Side-chain swaps in a minibinder against a GNAT family N-acetyltransferase

The target is a GNAT family N-acetyltransferase from an Anaerolineae bacterium.

Target sequence: MSMTFPNSLQVVYLDGNHHSEIIDLWQRAGLHIRPNGRDSLAAFEGQMATGVQTPIGLRNDEQLVAVVIATHDSRKGWINRLAVDPDYRRQGLAVHLIRLCETHFQHLGIDVWAALIEDWNEASMALFRKAGYLIHDDVIYASRRARADS

Starting binder: DDDDDDDDDDDVYMFSLTVTRPRDGQVEPIEFYLAAKASDRDEALEQALAAAAVLLFEYGRQARVRIQQVQ

A model of the two together, with the target as the first chain:
Amino acid sequence: MSMTFPNSLQVVYLDGNHHSEIIDLWQRAGLHIRPNGRDSLAAFEGQMATGVQTPIGLRNDEQLVAVVIATHDSRKGWINRLAVDPDYRRQGLAVHLIRLCETHFQHLGIDVWAALIEDWNEASMALFRKAGYLIHDDVIYASRRARADS
Amino acid sequence: DDDDDDDDDDDVYMFSLTVTRPRDGQVEPIEFYLAAKASDRDEALEQALAAAAVLLFEYGRQARVRIQQVQ
């Protein structure tokens, strides 16, 4: 049974002090975690120090219930690591996180917004379609890892 | 005609948006009010969240914005 919309909701920026909270939320939401690679505390803090990665969270009281990482490369805004606590799903929080990222990017003067979605992830595709995004199927993602646990 | 459709089907949702800077002692909370006209709570909350994002930018990375439905 989904939780009802809370009477209050806090919108906050997050940083390295919230790392364990964010990891816990990602795990509850079913996201893959690389704890010895790019999701370690040291890696997270290094990412925050670049200034181009901005975690934005939603809290019910003091509980973190949703998170997204807004990042950019000066040309596009990227919506990454979006997670909603399972107890708060079906309340539109995922769309709200997307809108928060869009407002953040608009402030930065970035007017192209994107996400990378694996081809099996129909729920994510439906979410971004609902948010007004065009789903491209003609772009190939090529990647290489320097270390197995990156 | 949009006004007619919106007025007939929409409700008004009242929100307070409270900006605090917990780390900066002695800064008094600043309260803003939003009347969101929308067809459901999710649509109304989207308006409140957009306003909250602007407030976060204006008051900086140390700020929190609490959105609370006023009823």

All structures and outcomes here are computed, so each verdict reflects a predicted interface and not a laboratory measurement.

Trial 1. R64I changes a residue in the binder's third strand that hydrogen-bonds to target Q10, rests on V12, and sits between the target's oppositely charged R59 and E62. The variant outperforms the start in silico and becomes the running best. Isoleucine lies against Q10 and V12. Its β-branched shape suits a strand, and escaping repulsion from R59 may outweigh losing the salt bridge to E62.

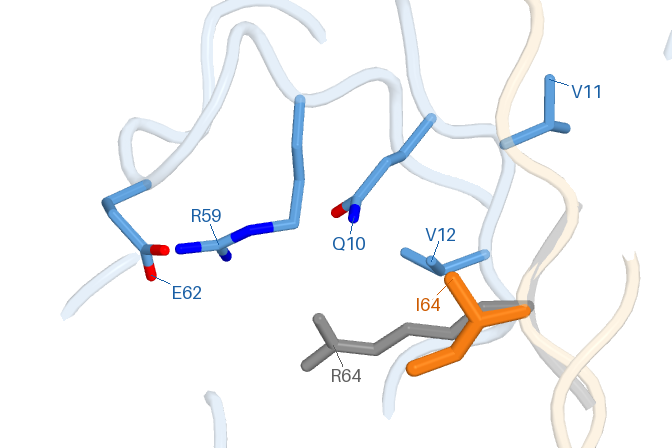
R64I near target Q10, V12, R59 and E62, with the old side chain in gray, the new one in orange and target residues in blue. Each close-up shows one of several predicted models, with close polar atoms joined by dashes; the text follows the consensus of the predictions, so the two can differ.

Trial 2. F57T+A63L+I67L alters a helix residue resting on target H107, a loop residue grazing V11 and V12, and a strand residue whose backbone pairs with L9. Predicted binding is much weaker, and the swaps are dropped. The model cannot place this binder reliably. Losing the aromatic contact with H107 is one possible cause.

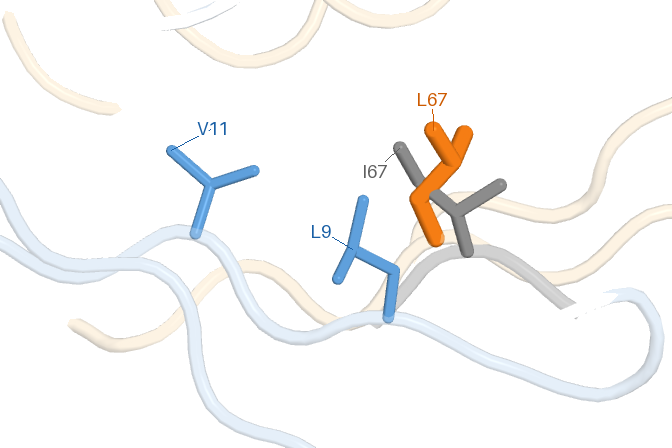
I67L with target L9 and V11.

Trial 3. I64F puts an aromatic ring where the strand's isoleucine meets target Q10 and V12. The swap is expected to hurt and is not kept. Phenylalanine touches the same two residues, but the backbone hydrogen bond between binder Q69 and target N7 disappears. The larger ring may disturb how the strand lies.

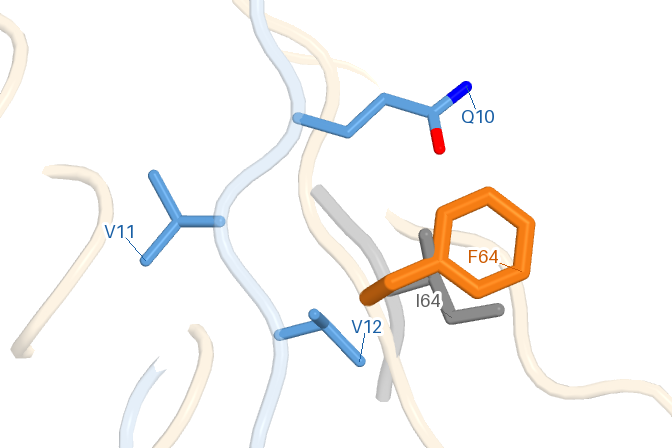
I64F with target Q10, V11 and V12.

Trial 4. Q69R replaces the strand residue whose backbone bonds to target N7. The prediction is essentially unchanged, and the running best stands. Arginine only brushes N7, which suggests that this bond contributes little and cannot alone explain trial 3.

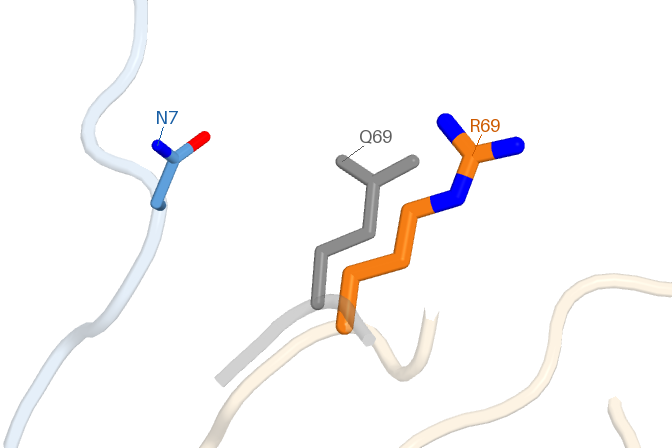
Q69R with target N7.

Trial 5. In R41A+L49M+V65S, helix residue R41 gives up its position against target F5 and the P6 backbone, L49 changes beside target H96, and V65 changes where the strand pairs with V11. The variant comes out far behind in the prediction and is discarded. No dependable arrangement emerges. Serine favors strands less than valine does, but any of the three swaps could be responsible.

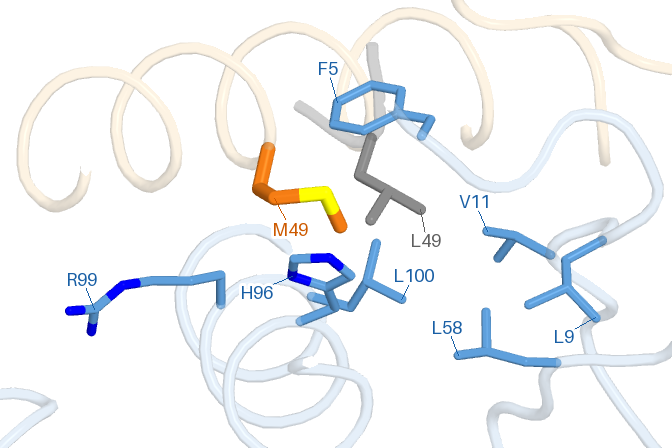
L49M with target F5, L9, V11, L58, H96 and L100.

Trial 6. R41L+I64K combines a swap at the helix contact with target F5 and P6 with one at the strand contact with Q10 and V12. The pair underperforms in silico and is set aside. Leucine finds no lasting partner, while lysine still touches Q10 and V12. The lost helix contact may matter, as may the return of positive charge near target R59.

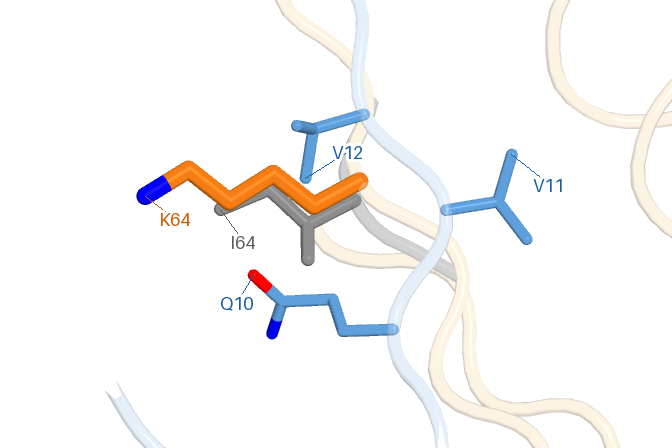
I64K with target Q10, V11 and V12.

Trial 7. G60N+V65L+R66S changes a loop glycine skimming target Y13 and two strand residues. V65 pairs with target V11, while R66 hydrogen-bonds to S8, lies along Q10 and forms a salt bridge with D61. The combination is expected to hurt badly and goes no further. Its placement is too uncertain to read contacts from, although serine would be too short to replace arginine's reach.

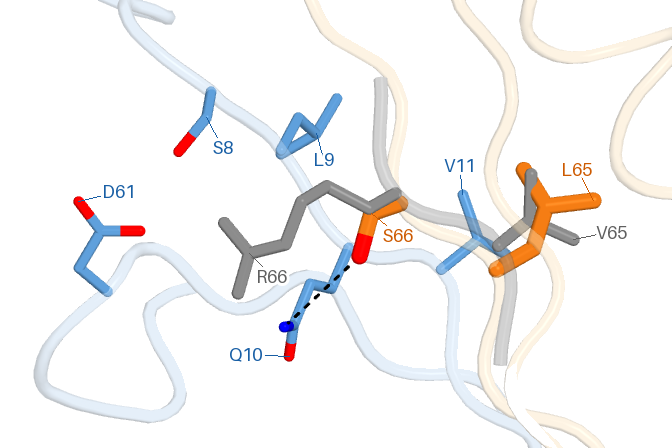
R66S and V65L with target S8, Q10, V11 and D61.

Trial 8. R61S shortens a binder loop residue that lies against target Y13 and T54 and hydrogen-bonds to the latter. Predicted binding is weaker, so arginine stays. Serine hardly reaches Y13, and binder R23 also loses its salt bridge to target D15. The long side chain probably helps seat this edge of the interface.

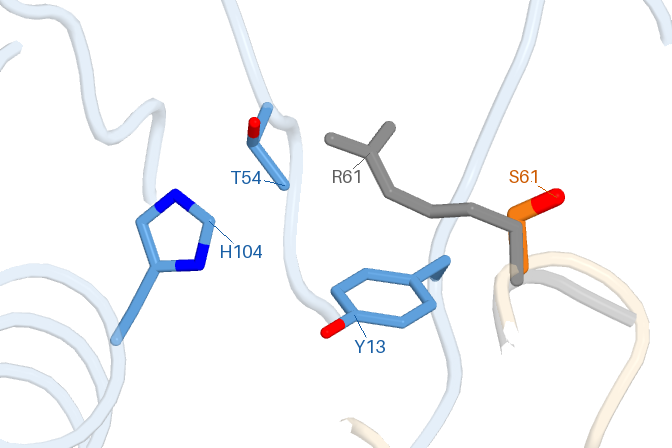
R61S with target Y13, T54 and H104.

Trial 9. R61V+Q69W changes the same loop contact with target Y13 and T54, together with the strand's backbone link to N7. This variant underperforms by a wide margin in silico and is rejected. Valine keeps Y13 but loses T54, and tryptophan merely grazes target F5, P6 and N7. Both swaps at binder position 61 thus forfeit T54, though tryptophan may add its own cost.

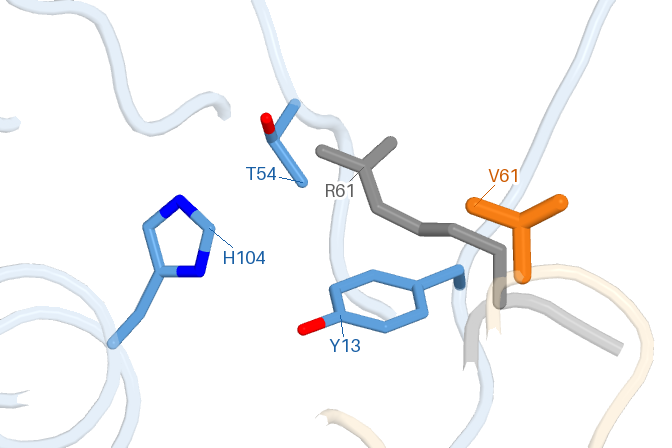
R61V with target Y13, T54 and H104.

Trial 10. A50R+V54D+I67V involves a helix alanine with no lasting contact, a helix valine just reaching target H107, and the strand residue paired with L9. The trio comes out ahead in the prediction and is the new running best. D54 hydrogen-bonds to H107, and V67 preserves the pairing. R50 approaches the like-charged target R99, yet binder E46 gains a salt bridge to that residue. The added polar contacts plausibly help, though no swap is isolated.

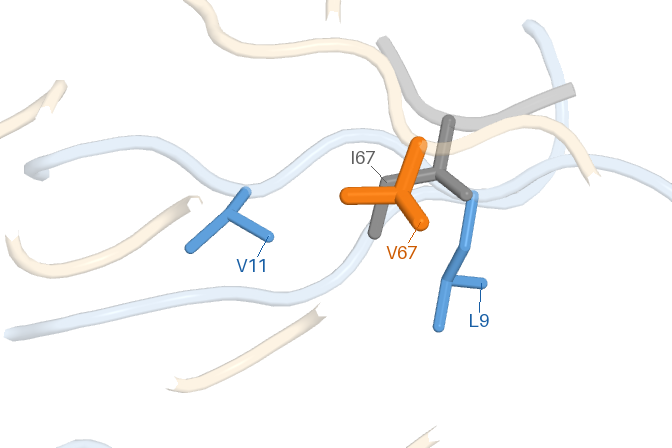
I67V with target L9 and V11.

Trial 11. R50L+G60A+R66Y replaces the helix arginine near target R99, the loop glycine by Y13, and the strand arginine engaging S8 and Q10. Predicted binding is far weaker, and none is retained. The model settles on no trustworthy complex. As in trial 7, binder G60 and R66 change together, so either the loop's flexibility or the arginine's contacts could be needed.

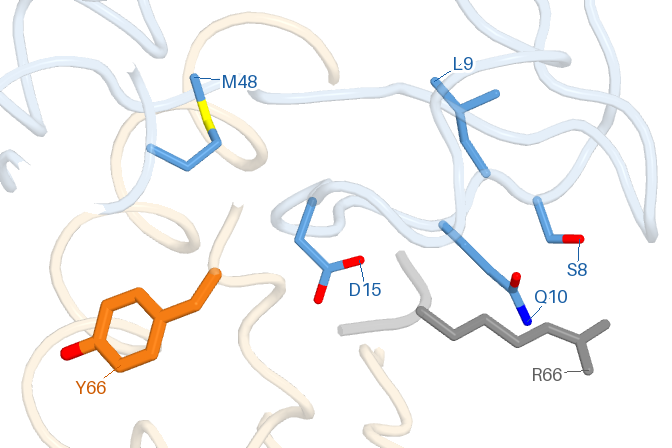
R66Y, with the variant laid onto the earlier design's pose, near target S8, L9 and Q10.

Trial 12. L45K+L49I+I64L changes two helix leucines touching target H96, the first also touching F5, and the strand isoleucine on Q10 and V12. The variant is about level in silico, leaving the running best in place. K45 loses F5, I49 adds target L100, and L64 keeps both partners. Small gains and losses may cancel.

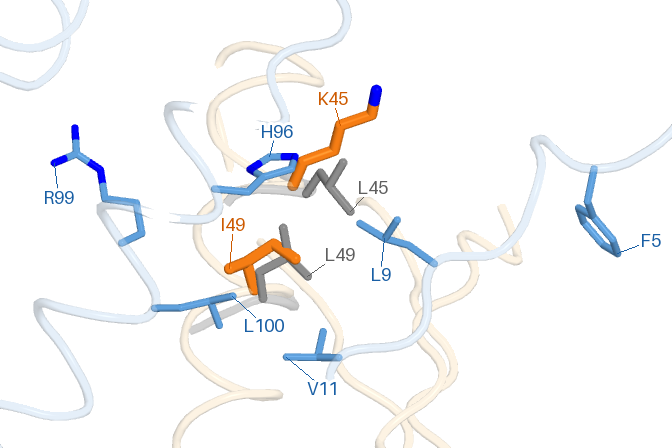
L49I and L45K with target F5, H96 and L100.

Trial 13. L49E+D54N charges the helix position against target H96 and neutralizes the one bonded to H107. The pair comes out well behind in the prediction and is dropped. E49 hydrogen-bonds to H96 and N54 still bonds to H107, so lost contacts do not explain the result. Burying a carboxylate near hydrophobic target residues may be costly, and the charge of D54 may also matter.

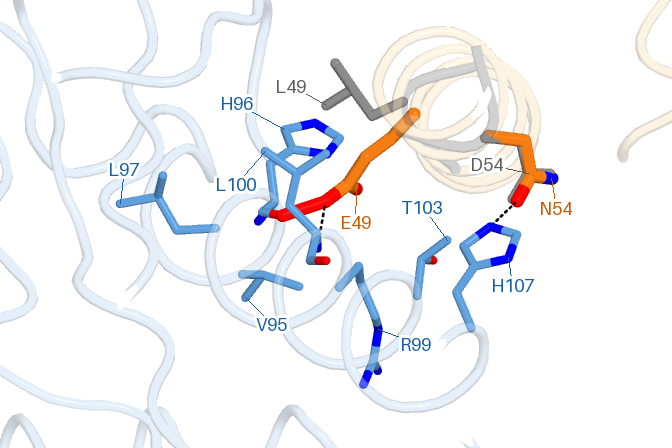
L49E and D54N with target H96, L100 and H107.

Trial 14. L45Q+L49F+Q62T alters the helix leucine on target F5 and H96, its neighbor on H96, and a loop residue without a stable partner. The swaps are expected to help, and all three enter the running best. F49 now reaches target L9, V11 and L58 as well as H96. Q45 only skims target Q91 and H96, and T62 remains unengaged. The ring filling a hydrophobic patch is the likeliest explanation, although it is not tested alone.

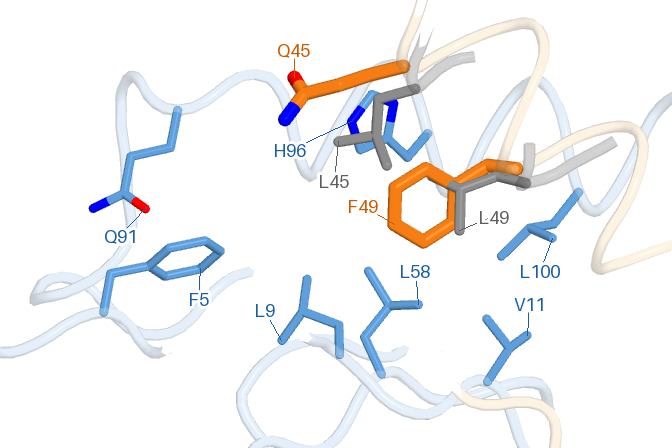
L49F and L45Q with target L9, V11, L58, Q91 and H96.

Trial 15. Q45N+E46R+V65T changes the helix's light contact with target Q91 and H96, the glutamate that touches V95 and bridges to R99, and the strand valine paired with V11. The variant underperforms heavily in silico and is not adopted. T65 keeps the pairing and N45 meets target F5, but R46 scarcely touches H96 and R99. Binder R50 also shifts from target R99 and E102 toward T103 and Q106. Charge reversal opposite R99 is the leading suspect.

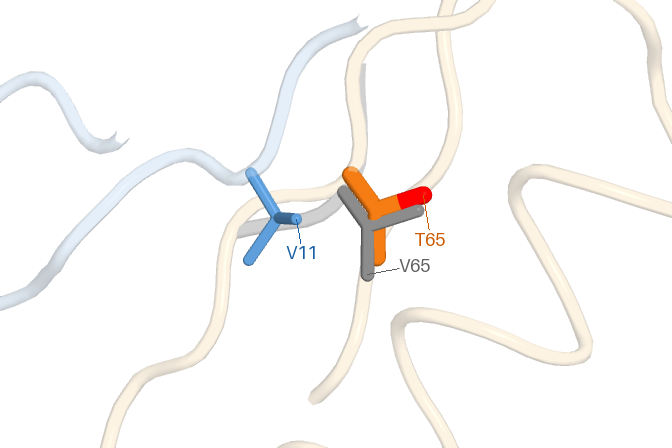
V65T with target V11.

Trial 16. E46Q+A63L+R66H replaces the helix's salt bridge partner for target R99, a loop alanine skirting V11 to Y13, and the strand arginine serving S8, Q10 and D61. Predicted binding drops sharply, and the running best is unaltered. No reliable docking results. Removing two salt bridges could account for this, but A63L also appeared in trial 2 and may crowd the loop.

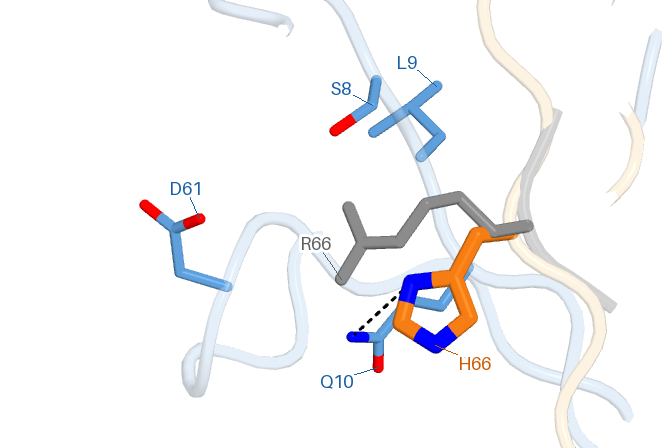
R66H with target S8, Q10 and D61.

Trial 17. E46P+A53R+D54N falls entirely in the helix, at the contacts with target V95 and R99, with L100 and T103, and with H107, respectively. It is expected to hurt severely and is abandoned. P46 has no steady partner, and N54 loses the H107 bond. R53 reaches target H96, R99 and L100, while binder F49 loses target V11 and L58. Proline may distort the helix, and the bulky arginine may push it out of position.

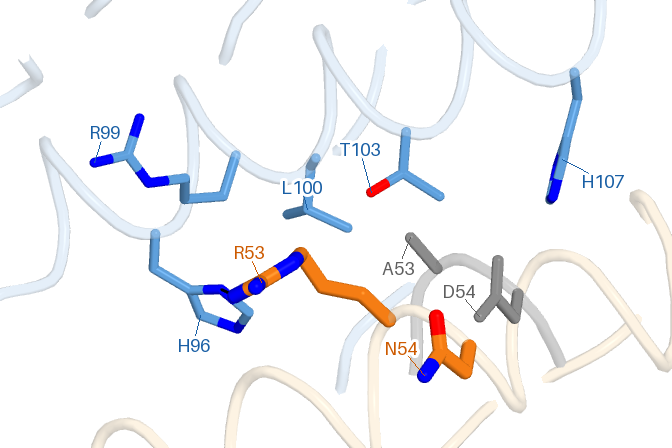
A53R and D54N with target H96, R99, L100, T103 and H107.

Trial 18. F49A+A52Q shrinks the helix residue spanning target L9, V11, L58 and H96 and enlarges one that just touches V11. The pair comes out behind in the prediction and is not kept. A49 retains only H96, while Q52 rests on V11 and hydrogen-bonds to H96 and the L9 backbone. These polar bonds apparently fail to replace the ring's hydrophobic packing.

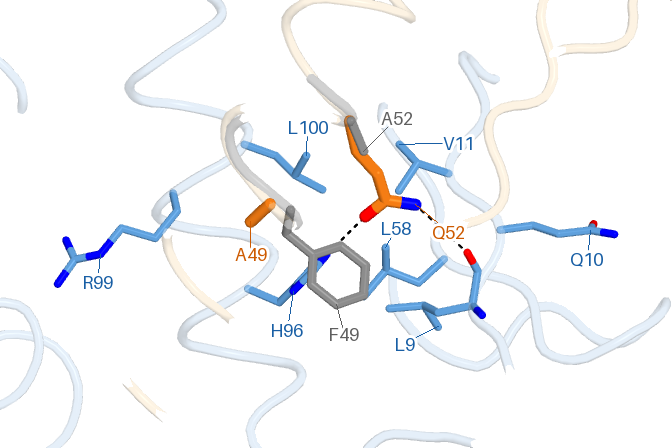
F49A and A52Q with target L9, V11, L58 and H96.

Trial 19. A53G+E58K removes the helix methyl group against target L100 and T103 and reverses the charge of a helix residue with no persistent contact. The variant outperforms the running best in silico and replaces it. G53 only grazes L100 and T103, and K58 stays unengaged, so the contacts do not explain the gain.

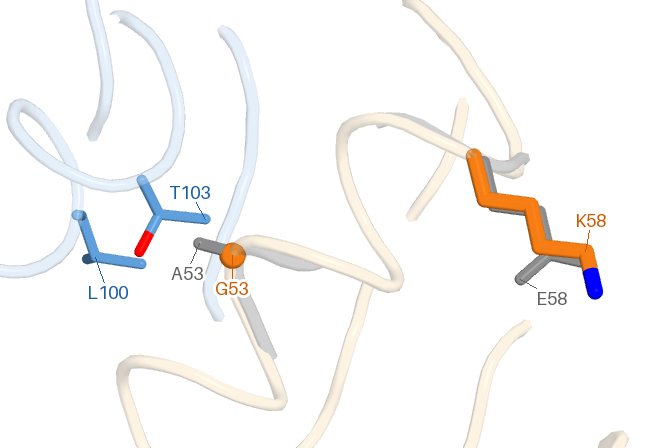
A53G and E58K with target L100 and T103.

The design from trial 19 is the overall best, with a confidently modelled interface and much stronger predicted binding than the start. It carries L45Q+L49F+A50R+A53G+V54D+E58K+Q62T+R64I+I67V.

Final binder: DDDDDDDDDDDVYMFSLTVTRPRDGQVEPIEFYLAAKASDRDEAQEQAFRAAGDLLFKYGRTAIVRVQQVQ

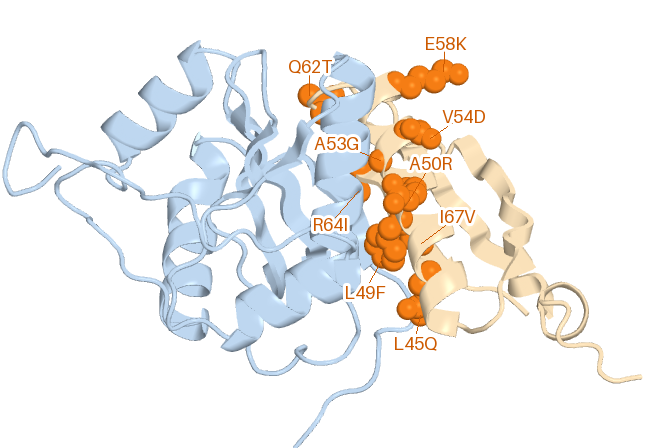
The final complex, with the target in pale blue, the binder in pale orange and side chains that differ from the start as orange spheres.

The predictions favor a binder that pairs a strand with target L9 and V11 and lays a helix along the target's H96 to H107 face. In the strand, they favor valines at binder positions 65 and 67, an aliphatic residue at 64 against target Q10 and V12, and arginine at 66 reaching target S8, Q10 and D61. In the helix, the preferred design has phenylalanine at 49 on the hydrophobic patch, glutamate at 46 opposite target R99, a small residue at 53, and aspartate at 54 beside target H107. Binder L56 and F57 add packing against target V11 to Y13 and against H107 and L108, respectively.

The predictions disfavor phenylalanine at binder position 64 and shortening the loop arginine at 61 to serine. Variants that replace binder E46, G60, A63 or R66, or put glutamate or alanine at 49, also fare poorly. Those swaps always come with others, so their individual costs remain inferred.